The target was an ATPase AAA-type core domain-containing protein from Magnoliopsida: MIESFFDGNQVEILETHVDPITLLSGPPCCGKTSLLFQFAYNCASQSNANVVFMCNRSRLQSKRPYLSQSIDPSSHVFKLIQMKYVEDDEEIKKYFAAFHQHDKIPTAVVVDDFGDLFDDRTCQERYTNPRGRDLAMVRTLALCYNAITHANKKSPCKLLLSDTHLGNSTRLLYIYKRWISSIFTVKGDGPGSFLLRNKNYSRSCGLGKTRIAKYSIALKDLVFEGITDDNEQ

The starting design was a minibinder of 74 residues: NDLIEYLESFISLFKRLLEFFEELIEYYFNDDDDDFFGDDDDDDDDDDSREELMEEFVEDFVEFVIEVAEEYAR

This is the structural model for those sequences.
């Protein structure tokens, strides 16, 4: 799973069992959108099937995501990545409520800045208390979980969500962990350098070890630097 | 058949949501580690607040079911 965020030519896939729903959580400006694009590219390339990439148009234009240097920008794989621009949580809800009506089930759905979809609108329209965002997020995650679980009965379908945190840990973890068992977190490791760690609440490899990927954002490229074992716990 | 199975999955979804709403309410009200009032009657205020929040969850749940059913039918 951690390998799915990087160029498949540079990283050997070692895991045989992968949770279908994943969260990527990290601080601002850590390359989350770039990791999501690489994930989408890898899913489309490996399956030769469509991937849906959901994002806010204005936020995407301001970020300029990067891919691995070895990936050909003219690759036909990019034709398999369908961009879907969304403004709020209601559009996510509509997409997944009607997921059964798609002619072809995508091999993956990626939602960039998922948590941001709940910050402005839901609290103002639905609730008189400060918990309105929490309720909207719970409903949406449950709907996503149901749609993806149902789709996987027929063909492999993955969901990857991203969210930004400002502290040292995933925001609203008590909500996310109820619906998502595979959670990746990013931590800074010097200027432009980052560590990606899996906090999987399902058993991953049985050795009690977690894996850490190091990457950087340099000169408009996503640069994979290696994977190590984390033996500290 | 696939449509019927997807419809049946919504029943399971709604059951899971109701279960989690109960967990979430417990999360909001069990994070109290001191007796702030210092008197014997502070538990009654917590019960009223729990009931009000549960009523809001139920109203939201009904609206959610209606919205999902509308999208499903499109």
């Amino acid at each position: 799973m951690i390998e799915s965020f990087f160029d498949g030519n540079q990283v050997e896939i070692l895991e045989t069992h992968v949770d279908p729903i994943t969260l990527l959580s990290g601080p601002p400006c850590c390359g989350k959108t770039s990791l999501l694009f690489q994930f989408a590219y890898n899913c489309a390339s490996q399956s030769n099937a469509n991937v849906v990439f959901m994002c806010n148009r204005s936020r995407l234009q301001s970020k300029r995501p990067y891919l691995s240097q070895s990936i050909d920008p003219s690759s036909h794989v990019f034709k398999l990545i369908q961009m879907k621009y969304v403004e709020d949580d209601e559009e996510i809800k509509k997409y997944f409520a009607a997921f059964h009506q798609h002619d072809k089930i995508p091999t993956a759905v990626v939602v960039d800045d998922f948590g941001d979809l709940f910050d402005d609108r839901t609290c103002q329209e639905r609730y008189t208390n400060p918990r309105g965002r929490d309720l909207a997020m719970v409903r949406t995650l449950a709907l996503c979980y149901n749609a993806i679980t149902h789709a996987n009965k027929k063909s492999p379908c993955k969901l990857l969500l991203s969210d930004t945190h400002l502290g040292n840990s995933t925001r609203l973890l008590y909500i996310y962990k109820r619906w998502i068992s595979s959670i990746f977190t990013v931590k800074g490791d010097g200027p432009g350098s980052f560590l990606l760690r899996n906090k999987n609440y399902s058993r991953s490899c049985g050795l009690g070890k977690t894996r850490i990927a190091k990457y950087s954002i340099a000169l408009k490229d996503l640069v994979f630097e290696g994977i190590t074992d984390d033996n500290e716990q | 058949n696939d449509l019927i199975e997807y419809l049946e999955s919504f029943i399971s979804l709604f059951k899971r949501l109701l279960e989690f709403f109960e967990e979430l309410i417990e999360y909001y009200f069990n994070d109290d580690d001191d007796d702030f009032f210092g008197d014997d009657d502070d538990d009654d205020d917590d019960d009223d607040s729990r009931e009000e929040l549960m009523e809001e969850f139920v109203e939201d749940f009904v609206e959610f079911v209606i919205e999902v059913a509308e999208e499903y039918a499109r």

The site was mostly helical. Its hydrophobic centre, including Leu135, Val138, Ala142, Leu143 and Trp179, was bordered by Glu90, Lys93, His100, Arg139 and Arg178. The binder covered it with two helices joined by an acidic loop. Below, residues numbered up to 74 are the binder's, and all higher numbers are the target's. Structures and binding effects alike were computed, and none was tested by experiment.

Each variant was built on and compared with the template, the best design up to that point.

## Variant 1: positions 33 and 72

Changing Asp33 to Glu and Tyr72 to Ala was predicted to improve binding greatly. Tyr72 had rested against the target's His100 and made a backbone hydrogen bond to Gln101; Ala72 made backbone hydrogen bonds to both. Tyr6 also gained contacts with Ala97 and Asn146. Removing the ring may have let the helices settle, although its effect was not separated from that of the loop edit, which made no lasting contact. This variant became the template.

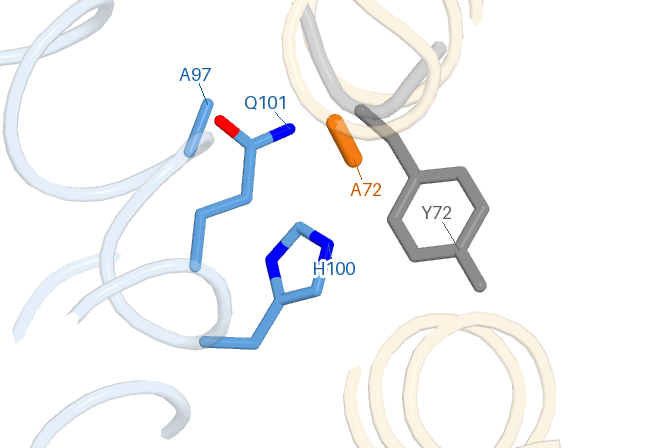
Tyr72 to Ala beside Ala97, His100 and Gln101, with the old side chain gray, the new one orange and target residues blue. Each close-up shows one of several predicted models, with close polar atoms joined by dashes; some don't hold up in repeat predictions, and the text doesn't count them.

## Variant 2: positions 67 and 74

With Glu67 to Arg and Arg74 to Lys, predicted binding was reduced, and the template stayed. Position 67 escaped the like charge of the target's Glu90 and paired with it, but gave up a salt bridge to Lys93. Position 74, previously brushing Gln101, now put a positive charge near Lys94, so one repulsion may have replaced another.

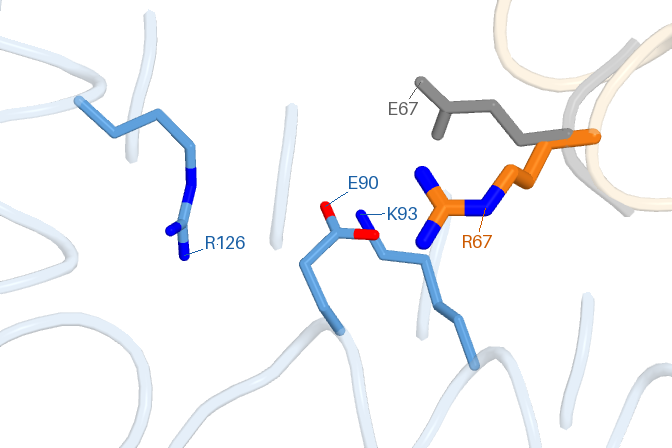
Glu67 to Arg with the target's Glu90, Lys93 and Arg126.

## Variant 3: positions 20, 23, 27 and 67

Together, Phe20 to Lys, Glu23 to Met, Tyr27 to Phe and Glu67 to Ser were predicted to be very damaging. In the template, Phe20 lay against Val138, Ile175 and Arg178, Tyr27 met Tyr174, and the two glutamates formed salt bridges with Arg178 and Lys93. The variant could not be placed reliably, so a penalty for putting lysine on a hydrophobic patch was only a plausible explanation.

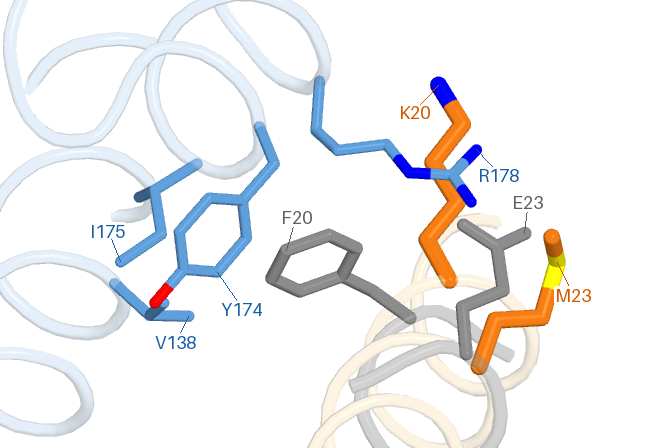
Phe20 to Lys and Glu23 to Met near the target's Val138, Tyr174, Ile175 and Arg178.

## Variant 4: positions 2 and 6

After Asp2 to Phe and Tyr6 to Thr, the modelled interface deteriorated sharply. Tyr6 had hydrogen-bonded to the backbone of Phe96 while nestling among Ala97, His100, Ala147 and His150. Threonine, probably too short for this space, only grazed His100. Phe2 leaned on His100 but lacked the aspartate's bonds to His150 and Lys154.

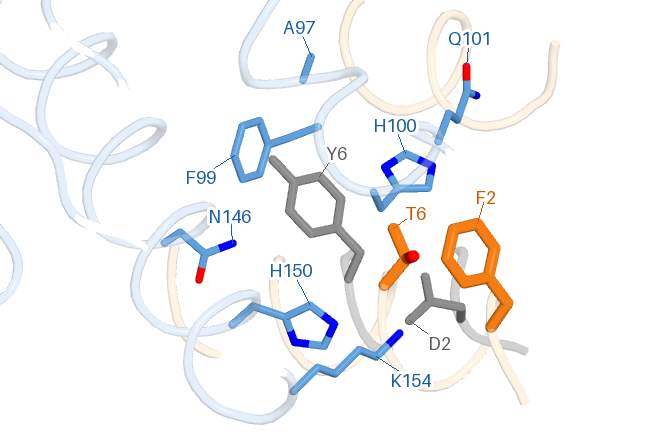
Tyr6 to Thr and Asp2 to Phe with target residues including Ala97, His100, His150 and Lys154.

## Variant 5: positions 17 and 56

Leu17 to Arg with Glu56 to Leu made the design far less likely to bind, by the model. Leu17 had contacted Ala142 and Trp179, and Glu56 had hydrogen-bonded to Thr128 and Asn129. No dependable complex emerged, perhaps because a charge entered nonpolar surroundings while a polar contact lost its bonding group.

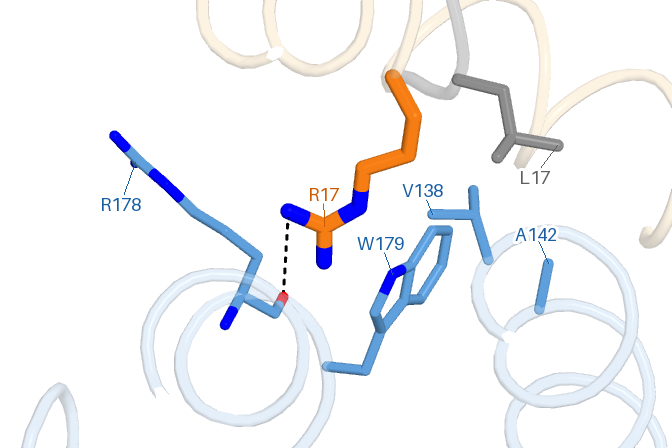
Leu17 to Arg among the target's Val138, Ala142, Arg178 and Trp179.

## Variant 6: positions 2 and 28

The pair Asp2 to Asn and Tyr28 to Asp was predicted to impair binding. Asn2 reached His100, but held Lys154 by a hydrogen bond in place of a salt bridge. Asp28 gained a salt bridge with Arg131 and lost the tyrosine's hydrogen bond to Asp134. The new polar contacts apparently did not repay the old.

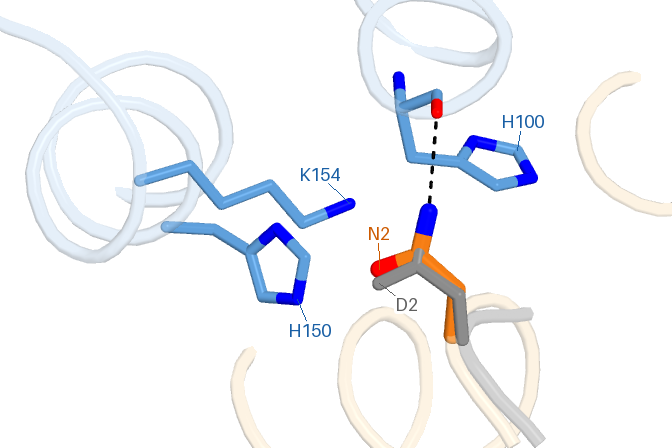
Asp2 to Asn beside the target's His100, His150 and Lys154.

## Variant 7: positions 17, 24 and 67

When Leu17 to His, Leu24 to Met and Glu67 to Ala were combined, predicted binding was reduced. His17 kept Trp179 and hydrogen-bonded to Arg178, but left Ala142. Position 24 moved from Tyr174 to Asp134 and Val138, and Ala67 could not pair with Lys93. The polar ring at the centre or the missing salt bridge could have been costly, but no edit was isolated.

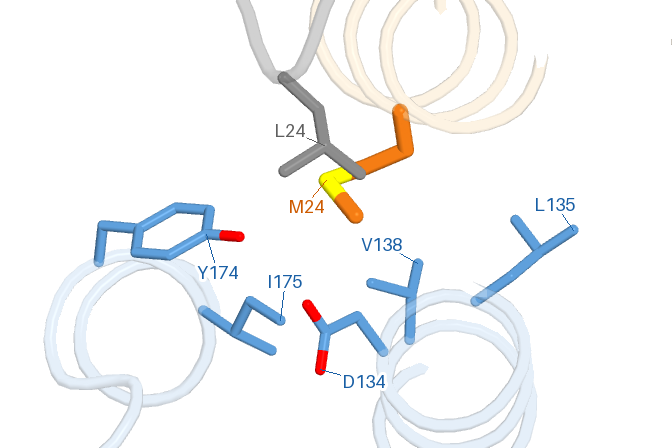
Leu24 to Met with target residues including Asp134, Val138 and Tyr174.

## Variant 8: positions 60 and 64

Asp60 to Glu and Phe64 to Glu were predicted to impair binding severely. Phe64 had covered Leu143 and lain along Lys93 and Arg139, whose long aliphatic stems can support a ring. Glu64 formed salt bridges with both basic residues, while Glu60 lost the aspartate's bridge to Arg139 and approached the like-charged Glu90. Ion pairs seemed a poor substitute for nonpolar cover, since charges must shed water on burial.

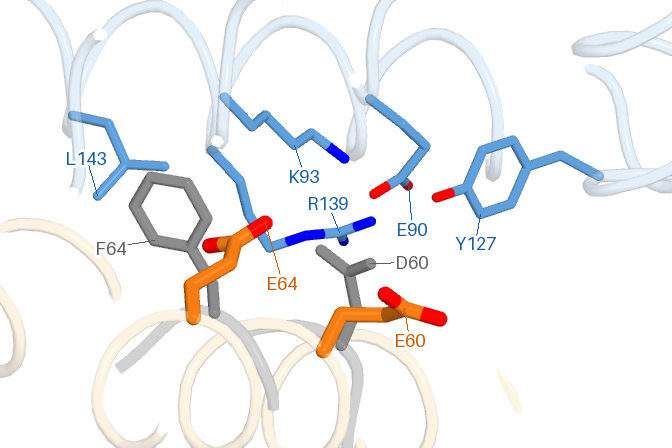
Phe64 to Glu and Asp60 to Glu near the target's Glu90, Lys93, Arg139 and Leu143, with the old binder laid onto the new pose.

## Variant 9: positions 17, 20, 28 and 74

A variant carrying Leu17 to Pro, Phe20 to Tyr, Tyr28 to Asn and Arg74 to Asn was much less likely to bind, by the model. Its placement was too uncertain to yield contacts. Three edits struck the first helix where it had met Ala142, Ile175 and Arg131, and proline, lacking a backbone amide hydrogen, may have disrupted the helix itself.

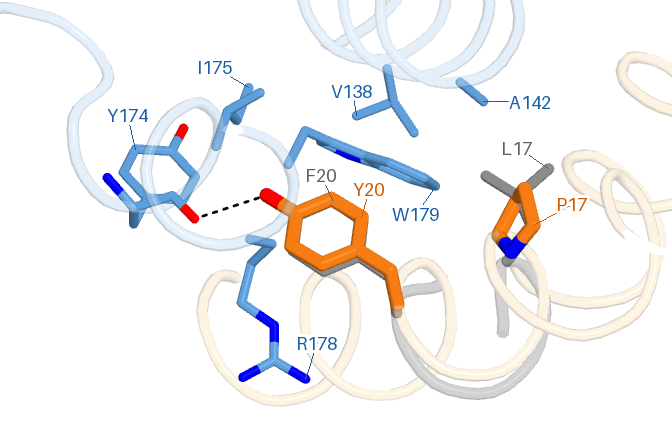
Phe20 to Tyr and Leu17 to Pro with target residues including Val138, Ala142, Ile175 and Trp179.

## Variant 10: positions 10, 19 and 68

With Phe10 to Leu, Glu19 to Ile and Val68 to Ala, the modelled interface deteriorated greatly. Phe10 had sat against Ala142, Leu143 and Asn146, whereas leucine only skimmed the latter two. Ile19 lost a salt bridge to Arg178, and Ala68 hardly reached Ala97, where valine had met both Ala97 and Leu143. Each edit thinned the interface, leaving their shares unclear.

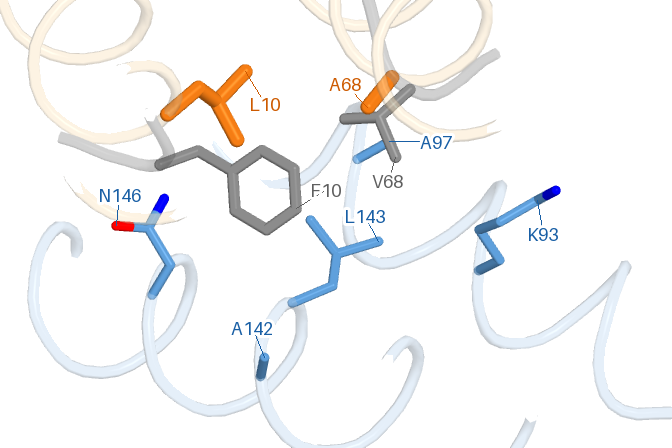
Phe10 to Leu and Val68 to Ala near the target's Ala97, Ala142, Leu143 and Asn146.

## Variant 11: positions 6, 67, 68 and 71

The set Tyr6 to Phe, Glu67 to Gln, Val68 to Ala and Glu71 to Gln was predicted to be highly damaging. There was no trustworthy arrangement to inspect. These modest edits removed the hydroxyl suited to bonding with Phe96, the charges near Lys93 and Lys94, and some bulk against Ala97, and such losses may have added up.

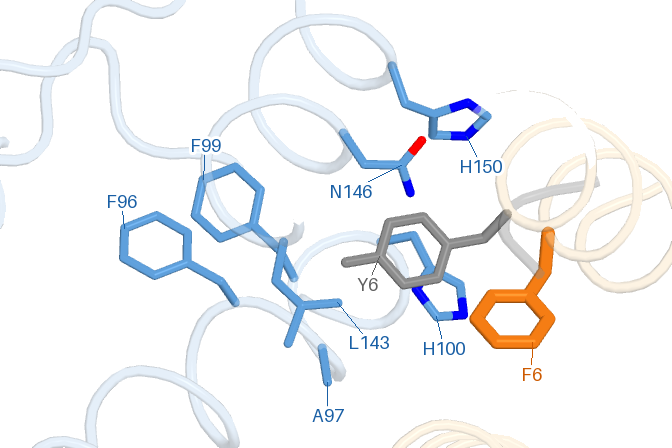
Tyr6 to Phe among target residues including Phe96, Ala97, His100 and His150.

## Variant 12: positions 10, 17, 19 and 74

Following Phe10 to Trp, Leu17 to Tyr, Glu19 to Lys and Arg74 to Lys, predicted binding was greatly reduced. Trp10 kept its neighbours but lost a backbone hydrogen bond to Asn146, and Tyr17 added hydrogen bonds to the backbone of Val138 and Arg139. Lys19 forfeited the salt bridge to Arg178, while position 74 stayed marginal. Charge reversal or crowding might have been responsible, but the contacts did not explain so large a drop.

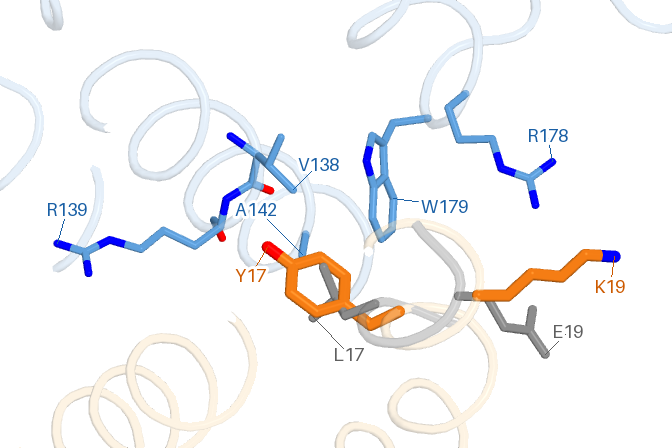
Leu17 to Tyr and Glu19 to Lys beside the target's Val138, Arg139, Arg178 and Trp179.

## Variant 13: positions 10 and 74

Phe10 to Leu with Arg74 to Gln was predicted to be tolerated, leaving binding about unchanged, and the template was retained. Leu10 again made only light contact, but Leu13 gained Trp179 and Leu17 gained Val138 and Arg139, possibly in compensation. Position 74 still just brushed Gln101. This suggested that variant 10 had suffered mainly from its edits at 19 or 68.

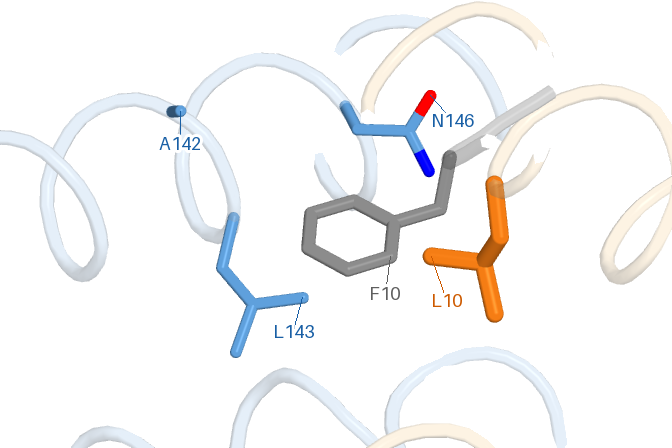
Phe10 to Leu with the target's Ala142, Leu143 and Asn146.

## Variant 14: positions 3 and 20

Changing Leu3 to Ala and Phe20 to Leu was predicted to impair binding strongly. Ala3 nearly lost the leucine's contact with His100. Leu20 kept Val138 and Arg178 but exchanged Ile175 for Trp179. Both positions remained nonpolar, so size or shape probably mattered at one or both.

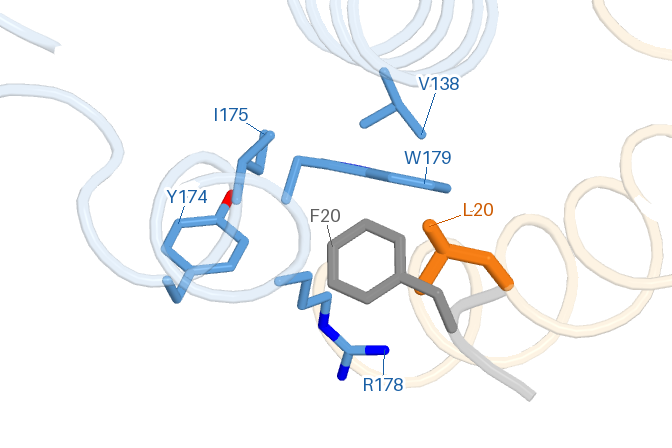
Phe20 to Leu among the target's Val138, Ile175, Arg178 and Trp179.

## Variant 15: positions 35, 68 and 69

With Asp35 to Phe, Val68 to Ile and Ala69 to Val, the modelled interface improved. Ile68 retained Ala97 and Leu143 and, with its extra carbon, also reached Lys93. Positions 35 and 69 had no persistent target contact before or after. Fuller packing at 68 was thus the most direct explanation, though not tested alone. All three edits entered the template.

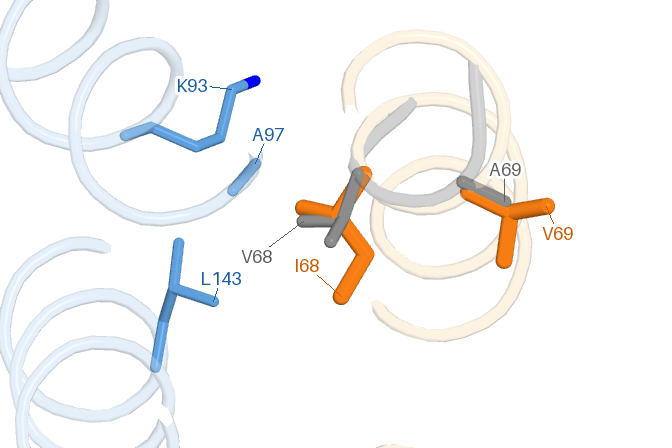
Val68 to Ile and Ala69 to Val with the target's Lys93, Ala97 and Leu143.

## Variant 16: positions 16, 34, 36 and 73

Arg16 to Asn, Asp34 to Lys, Phe36 to Leu and Ala73 to Leu were jointly predicted to be advantageous, and this variant became the template. Asn16 kept Trp179 but released Tyr145, Leu73 grazed Gln101, and the loop positions still had no stable partner. Glu23 lost its salt bridge to Arg178. Removing a positive charge near Arg178 may have helped, but the contacts gave no clear reason.

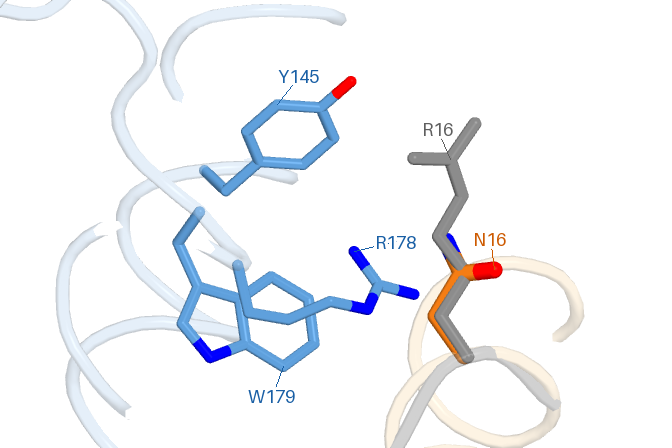
Arg16 to Asn beside the target's Tyr145, Arg178 and Trp179.

## Variant 17: positions 20, 21, 60 and 63

Introducing Phe20 to Glu, Phe21 to Glu, Asp60 to Asn and Glu63 to Asp left the design far less likely to bind, by the model. The rings had covered Leu135, Val138, Ile175 and Trp179; both glutamates went to Arg178 as the binder shifted. Position 60 lost Leu135 and Arg139, and position 63 remained unengaged. The hydrophobic patch probably could no longer hold the binder in place.

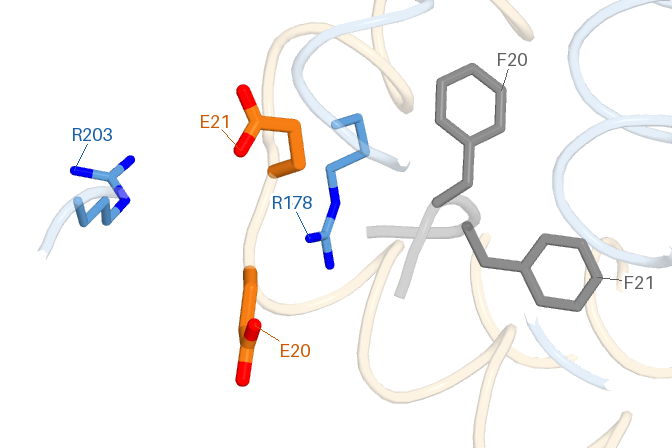
Phe20 to Glu and Phe21 to Glu with the target's Arg178 and Arg203, the old binder laid onto the new pose.

## Variant 18: positions 53, 60 and 64

After Leu53 to Phe, Asp60 to Glu and Phe64 to Glu, predicted binding was sharply reduced. Position 53 moved from Arg131 to Leu135. Glu60 paired with Arg139 and Glu64 with Lys93, but Glu64 left Leu143 and sat near Glu90. As in variant 8, salt bridges apparently failed to make up for the ring.

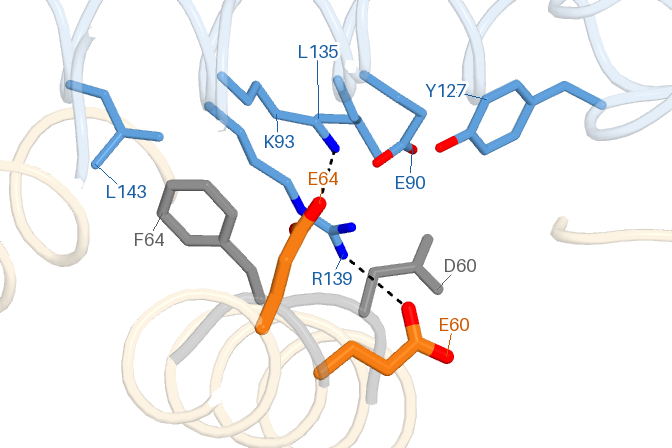
Phe64 to Glu and Asp60 to Glu near the target's Glu90, Lys93, Arg139 and Leu143.

## The resulting design

The best design overall was variant 16, which also carried the edits of variants 1 and 15 and was predicted to bind far better than the start: NDLIEYLESFISLFKNLLEFFEELIEYYFNDDEKFLFGDDDDDDDDDDSREELMEEFVEDFVEFVIEIVEEALR

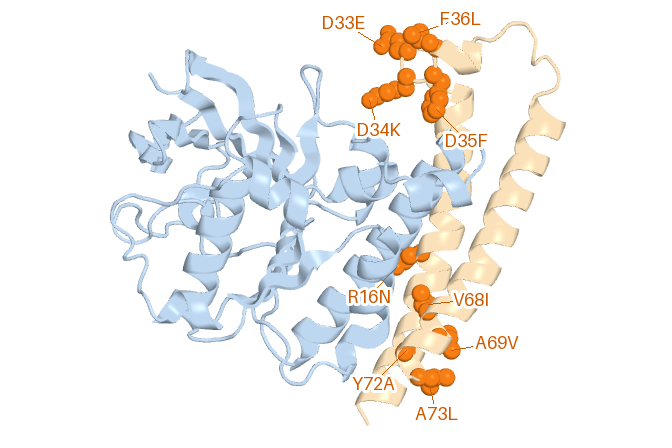
The whole final complex, with the target pale blue, the binder pale orange and side chains that differ from the start as orange spheres.

The predictions favored a continuous nonpolar face on the binder. Leu13, Leu17, Phe20 and Phe21 covered the target's hydrophobic centre from the first helix, joined by Phe57, Phe64 and Ile68 from the second. The preferred designs had aromatic rings at 20 and 64, leucine at 17, a branched aliphatic side chain at 68 and a small one at 72, while position 10 accepted leucine. Around this face they kept Tyr6 bonded to the target's Phe96, Tyr28 bonded to Asp134, and acids at 2 and 67 paired with Lys154 and Lys93.

Because edits always came in groups, these preferences were inferences. The predictions argued against charged residues at 17, 20, 21 or 64, proline within the first helix, smaller side chains at 6, 20 or 68, and giving up hydrophobic packing to gain a salt bridge.